Minibinder design against Actinomycetota hypoxanthine phosphoribosyltransferase

The target is hypoxanthine phosphoribosyltransferase from Actinomycetota.

Target sequence: MNRADPELFASREAIEQAVERVAVEISQQCSDGVVLVSVLKGSLPFLADLVRAVDIEVEVDFMALSRFAADSGRVRLVKDLDCDVGGRQVVLVEDIVDTGLSLGYLMGELRRRSAASVAVAALLNRSARRILPLEPDFVGFEAPDEFFLGYGLDWDGRYRNLDRLVIGDPGLLADDPDAYVSILY

Starting binder: MSEEVKEKLIELVEEFIEVVKKFLAFLKELIEKGNIKEAKKLIEEFMILSEYYLEQFIEIIEEDQ

Here is the predicted structure of the unmutated complex.
């Protein structure tokens, strides 16, 4: 039988505790002026809470990837960094590290720009689906091989603004994207 | 071609082979399950990474010149 209701993975309070722990780790391992770079959009809640929890001076920047370019079908940066990362410590802030394919590209690009170091902070580390052999440096939660919603994670833009993380059924959502609205809101 | 450049290239080739194998295995699984949305996303991510590997091949070759 398919599960009809989403399962709570992490409450608001659990997420706050994880963010505080990760913020302490970053503050201890990085120097003032570290650049926290988030890839839009899913990492927005994690970044917002994280930057307010660190107790060192940070800069914030963003990148956004297009799934393909009009002329070649290749991925392109829709939004590139405003700051120069040369000689800087950089922490990539991700909602979930999954296959590692896109992350590997971004890390390589930042190193090509002469970042002094490139680390990864992941709210969720879903290592069961890992293809590229990389590991986040800072991890909120080790994630089971499930489909997550909330706190930035979405289905076609839905459920992104939940203040918690839930496990859902992508098959159910494919048939009825609003299946969880009455339950979760 | 120097022995150092050859070793770097072979190492990169071996790394890419493993990435390609894992990519294809996961893609096959997604197709078998009918999970087309995730399959498309995986393909797009692999296209990104493939470009990175190809650029590294060129950079290493150019070091020998």
């Amino acid at each position: 039988m398919n599960r009809a209701d989403p399962e709570l993975f992490a409450s608001r309070e659990a997420i706050e505790q994880a963010v505080e722990r990760v913020a302490v780790e970053i503050s201890q391992q990085c120097s003032d002026g570290v650049v926290l770079v988030s890839v839009l959009k899913g990492s927005l809640p994690f970044l917002a809470d994280l930057v307010r929890a660190v107790d060192i001076e940070v800069e914030v920047d963003f990148m956004a990837l297009s799934r393909f370019a009009a002329d070649s079908g290749r991925v392109r940066l829709v939004k590139d960094l405003d700051c120069d990362v040369g000689g800087r410590q950089v922490v990539l802030v991700e909602d979930i590290v999954d296959t590692g394919l896109s992350l590997g590209y971004l890390m390589g690009e930042l190193r090509r720009r002469s970042a002094a170091s490139v680390a990864v902070a992941a709210l969720l580390n879903r290592s069961a689906r890992r293809i590229l052999p990389l590991e986040p440096d800072f991890v909120g939660f080790e994630a089971p091989d499930e489909f997550f919603l909330g706190y930035g994670l979405d289905w076609d833009g839905r459920y992104r603004n939940l203040d918690r993380l839930v496990i859902g059924d992508p098959g159910l959502l494919a048939d009825d994207p609003d299946a969880y609205v009455s339950i979760l809101y | 071609m120097s022995e150092e450049v050859k070793e770097k290239l072979i190492e990169l080739v071996e790394e890419f082979i493993e990435v390609v194998k894992k990519f294809l295995a996961f893609l096959k699984e997604l197709i078998e399950k009918g999970n087309i949305k995730e399959a498309k996303k995986l393909i797009e991510e692999f296209m990104i990474l493939s470009e990175y590997y190809l650029e590294q091949f060129i950079e290493i070759i150019e070091e020998d010149q």

All structures and effects on binding described here come from computational prediction, not from laboratory measurement.

1. The first candidate makes the binder swaps K22Y+E45Y+I48N. K22 in helix 1 rests on target I131; in helix 2, E45 hydrogen-bonds to target T99 and touches L101, while I48 lies against target V75 and Y105. With these swaps, the binder likely ranks far below the starting design, which remains the incumbent. No reliable bound arrangement emerges. Putting polar asparagine on a hydrophobic patch may contribute, though the three effects cannot be separated.

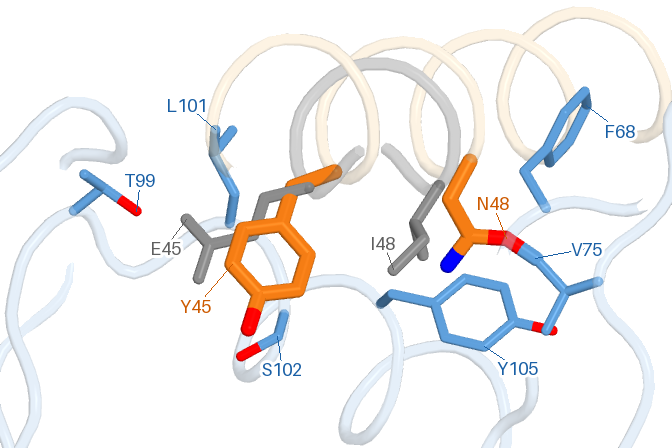
E45Y+I48N near target V75, T99, L101 and Y105, with old side chains gray, new ones orange and target residues blue. In every panel, a dashed line is a polar contact in that particular model; a bond that most other predictions lack is treated as absent in the text.

2. K37R+E44R+F46V+E51F alters helix 2. K37 touches target W155 and salt-bridges to D156, E44 meets target R67, F46 grazes target L101, and E51 pairs with target R74. Put simply, the swaps are predicted to leave the binder sticking about as before. The binder shifts: R37 keeps both partners, R44 reaches target F68 but sits near positive R67, V46 has no steady contact, and F51 leans on target R74. Gains and losses may cancel.

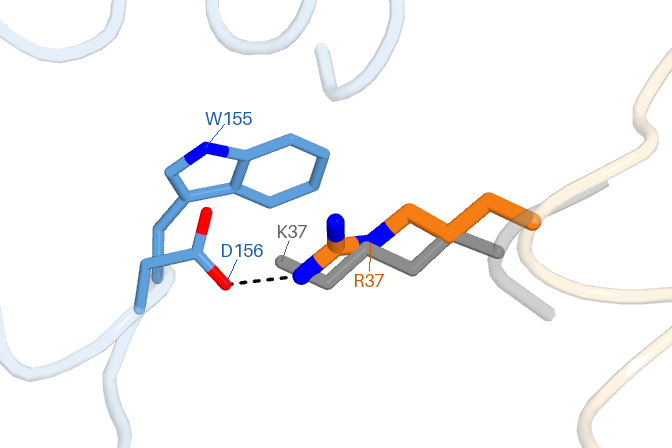
K37R beside target W155 and D156.

3. E44D shortens the acidic side chain lying against target R67. Given this swap, the binder will likely bind no differently from the incumbent. D44 only brushes the arginine, suggesting that close packing there matters little.

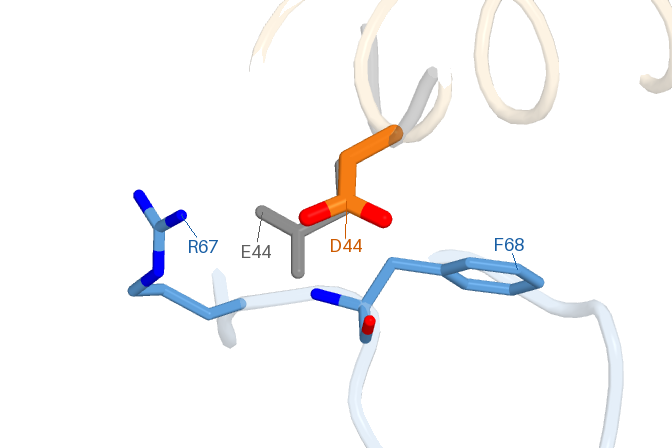
E44D beside target R67 and F68.

4. E51I replaces the glutamate that salt-bridges to target R74. Introduced into the incumbent, it is a neutral change for predicted binding. I51 lies against target G73 and R74, so packing may compensate for the lost charge pair, or the pair may be worth little.

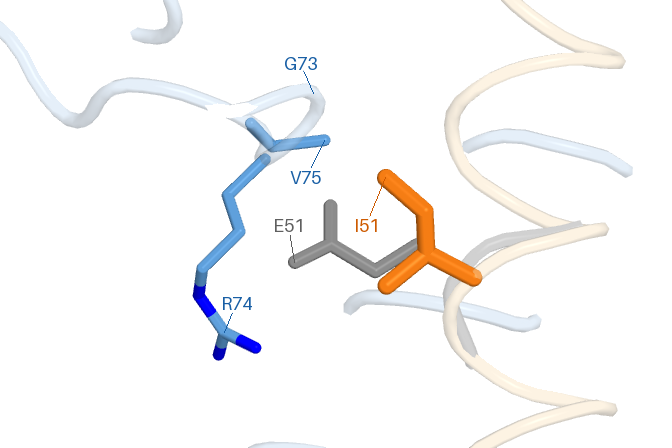
E51I near target G73, R74 and V75.

5. E44D+E45D+E51I+E62K combines the previous two swaps, facing target R67 and R74, with changes at E45, the hydrogen-bond partner of target T99, and E62, which has no steady contact. With all four in place, predicted affinity will probably stay put. D44 grazes target R67, D45 keeps only target L101, I51 meets target F68, and K62 stays free. The hydrogen bond seems dispensable.

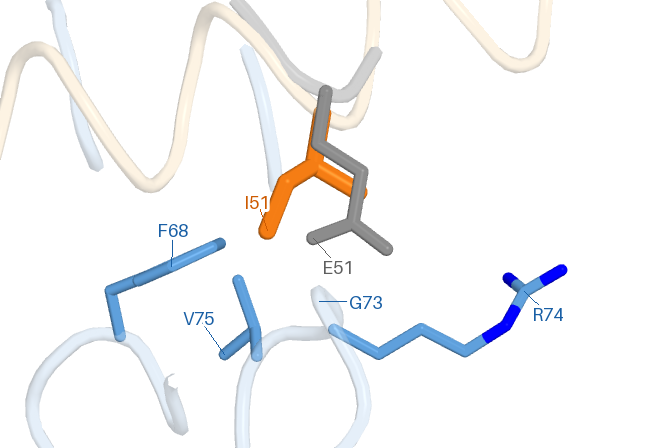
E51I near target F68, G73, R74 and V75.

6. K37H replaces the lysine that touches target W155 and pairs with D156. In its presence, modelled binding appears unaffected. H37 keeps the tryptophan contact without the salt bridge, which suggests that the bridge is not essential.

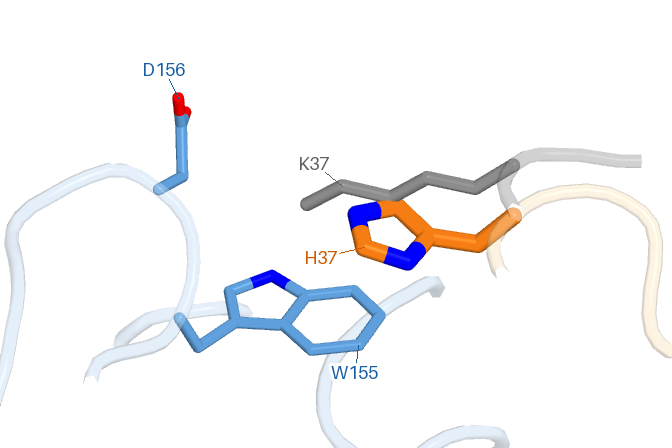
K37H beside target W155 and D156.

7. K22V+F26D+K37N+F46W spans two helices. In helix 1, K22 touches target I131 and F26 covers target T99 and R129; in helix 2, K37 meets target W155 and D156, and F46 skims target L101. With these swaps, the candidate likely ranks far below the incumbent. It cannot be placed on the target with confidence, so no contacts explain the drop. Losing the ring at position 26 is one possible cause.

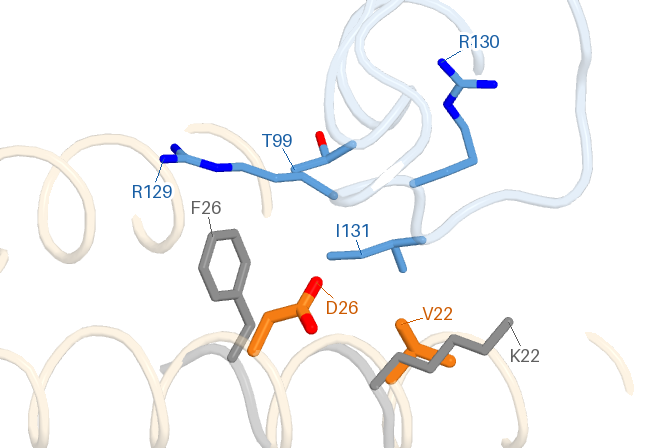
F26D+K22V near target T99, R129 and I131.

8. F26Y+Y52G+E59D changes the ring on target T99 and R129, plus two helix 2 residues: Y52, which sits on target G108, and E59, which lacks a steady partner. Put simply, the swaps are expected to make the binder stick more tightly, and this candidate becomes the incumbent. Y26 keeps both contacts, G52 lightly meets target Y105 and R112, and D59 salt-bridges to target R112. The new charge pair or reduced bulk at position 52 could help, but neither is tested alone.

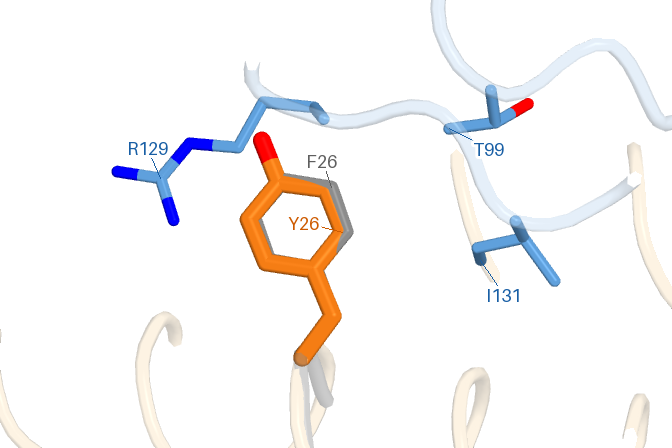
F26Y near target T99, R129 and I131.

9. In E29H+E38D+L42Q, the original E29 of helix 1 pairs with target R129. In helix 2, E38 sits near the similarly charged target D98, and L42 grazes target T99, L101 and I131. Given these swaps, the binder is predicted to bind worse than the incumbent. H29 loses its partner, D38 brushes target R129, and Q42 hydrogen-bonds to target T99. The bridge from D59 to target R112 also disappears, so lost charge pairs may outweigh the new bond.

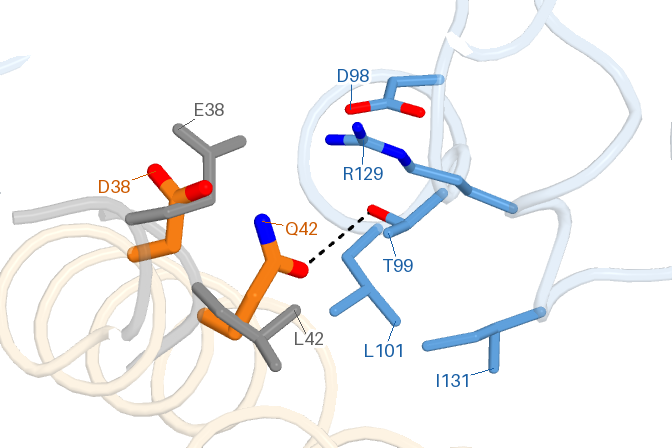
L42Q+E38D near target D98, T99, L101 and R129.

10. The next candidate is V19K+E29Y+I48E+Q56W. V19 in helix 1 skims target L101, I131 and L132, E29 pairs with target R129, I48 covers target V75 and Y105, and Q56 in helix 2 grazes target R112. Introduced together, the swaps are a predicted setback for binding. The binder shifts, with K19 on target I131 and L132, Y29 on target R129, E48 on target Y105 alone, and W56 unengaged. Charges probably suit these hydrophobic surfaces poorly, since shedding their water is costly.

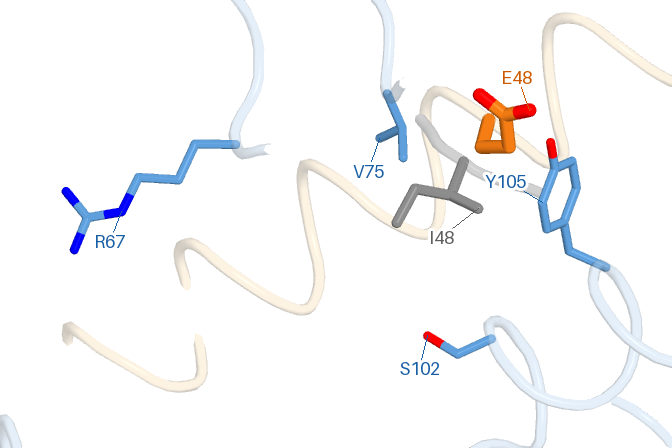
I48E near target R67, V75, S102 and Y105.

11. L49A trims a helix 2 leucine that presses against target L101, G104, Y105 and L132. With this swap, affinity is predicted to increase greatly, making the candidate the new incumbent. A49 touches only target L101, while binder E15 gains target P133 and binder F46 settles onto target L101. The leucine probably crowds the interface, and alanine lets other residues seat better.

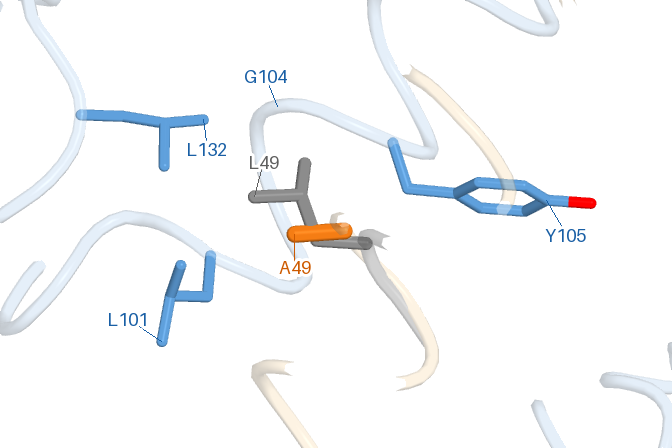
L49A among target L101, G104, Y105 and L132.

12. L42P+E45R+I48M replaces the leucine skimming target T99, L101 and I131, the glutamate bonded to target T99, and the isoleucine on target V75 and Y105. In the presence of these swaps, modelled binding appears greatly diminished. P42 grazes target L101, R45 meets target L101 and S102, and M48 adds target L65 and S102. However, binder K37 loses target W155 and D156, and E44 loses its bridge to target R67. Proline may distort helix 2, and the charge reversal at position 45 may also hurt.

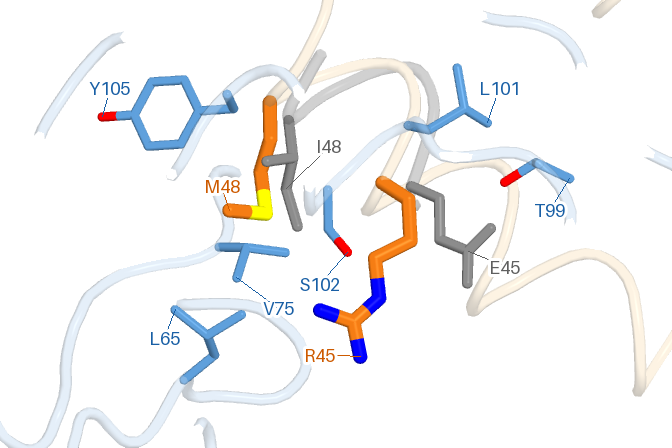
I48M+E45R near target L65, V75, L101, S102 and Y105.

13. E45D+I48L+Y53F makes conservative changes in helix 2, where E45 meets target T99 and L101, I48 meets target V75 and Y105, and Y53 brushes target L132 and P133. With these swaps, the binder likely ranks alongside the incumbent, which is kept. D45 gives up the hydrogen bond, L48 adds target L65 and S102, and F53 makes no steady contact. Losses elsewhere, including binder E15 against target P133, may offset the broader packing.

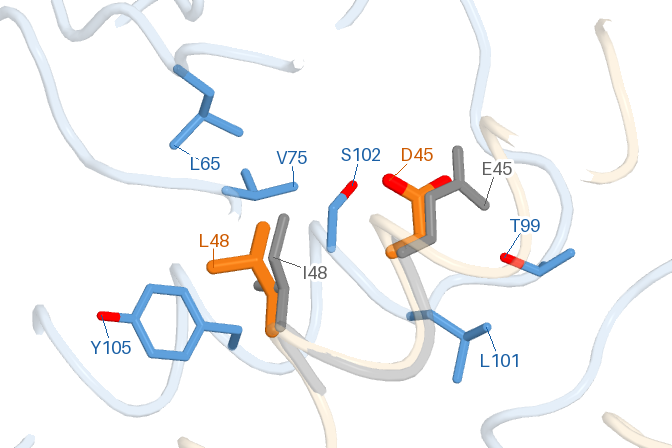
I48L+E45D near target L65, V75, T99, S102 and Y105.

14. The next candidate is L42F+E44I+A49I+E51N. L42 grazes target T99, L101 and I131, E44 pairs with target R67, A49 touches target L101, and E51 engages target R74 and the V75 backbone. Put simply, the binder is expected to stick far less tightly. F42 presses closer and I49 adds target G104 and L132, but I44, N51 and binder K37 lose their partners. Renewed crowding at position 49 would fit candidate 11, although the other swaps may share the blame.

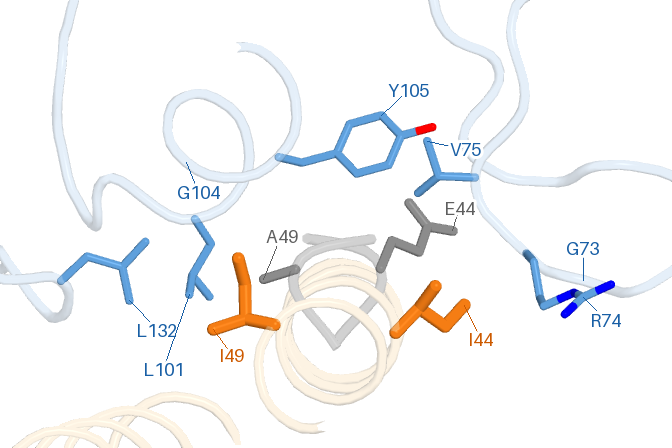
A49I+E44I with target R74, V75, L101, G104 and L132.

15. K37R+E45D+M47E+I48L revisits K37 at target W155 and D156, E45 at target T99 and L101, and I48 at target V75 and Y105, and changes M47, which rests on target F68 from helix 2. Given these swaps, the binder is predicted to bind better, and it becomes the incumbent. R37 keeps both partners, D45 keeps target L101, E47 salt-bridges to target R74, and L48 adds target S102. Because the other three swaps appear in neutral candidates, M47E is a plausible contributor, though it is never tested alone.

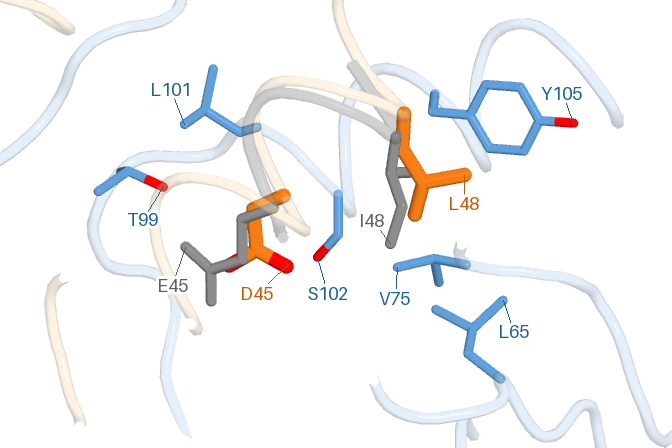
I48L+E45D near target V75, T99, L101, S102 and Y105.

Candidate 15 is the best design overall, with a confidently modelled interface and far better predicted binding than the start. It carries F26Y+Y52G+E59D, L49A and K37R+E45D+M47E+I48L.

Final binder: MSEEVKEKLIELVEEFIEVVKKFLAYLKELIEKGNIREAKKLIEDFELASEGYLEQFIDIIEEDQ

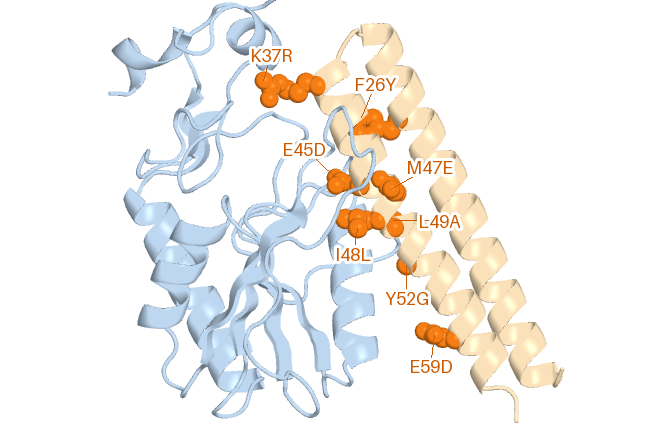
The final complex, with the target pale blue, the binder pale orange and side chains that differ from the start as orange spheres.

Against this target, the predictions favor a close, uncrowded fit on the hydrophobic surface formed by its V75, L101, Y105, I131 and L132. The clearest preference is for small alanine at binder position 49. Around it, the best designs keep leucine or isoleucine at 48, hydrophobic V19 and F46, and an aromatic ring at 26 against target T99 and R129.

At the edges, the predictions favor acidic binder residues facing target arginines: 29 toward R129, 47 toward R74, and 55 or 59 toward R112, although this evidence comes from combined swaps. Binder position 37 accepts lysine, arginine or histidine against target W155, while 44 and 45 accept either acid and 51 tolerates isoleucine. Features to avoid, each seen in poorer candidates alongside other swaps, are renewed bulk at 49, charge at 19, polar residues at 48, aspartate at 26, large residues at 45 and proline within helix 2.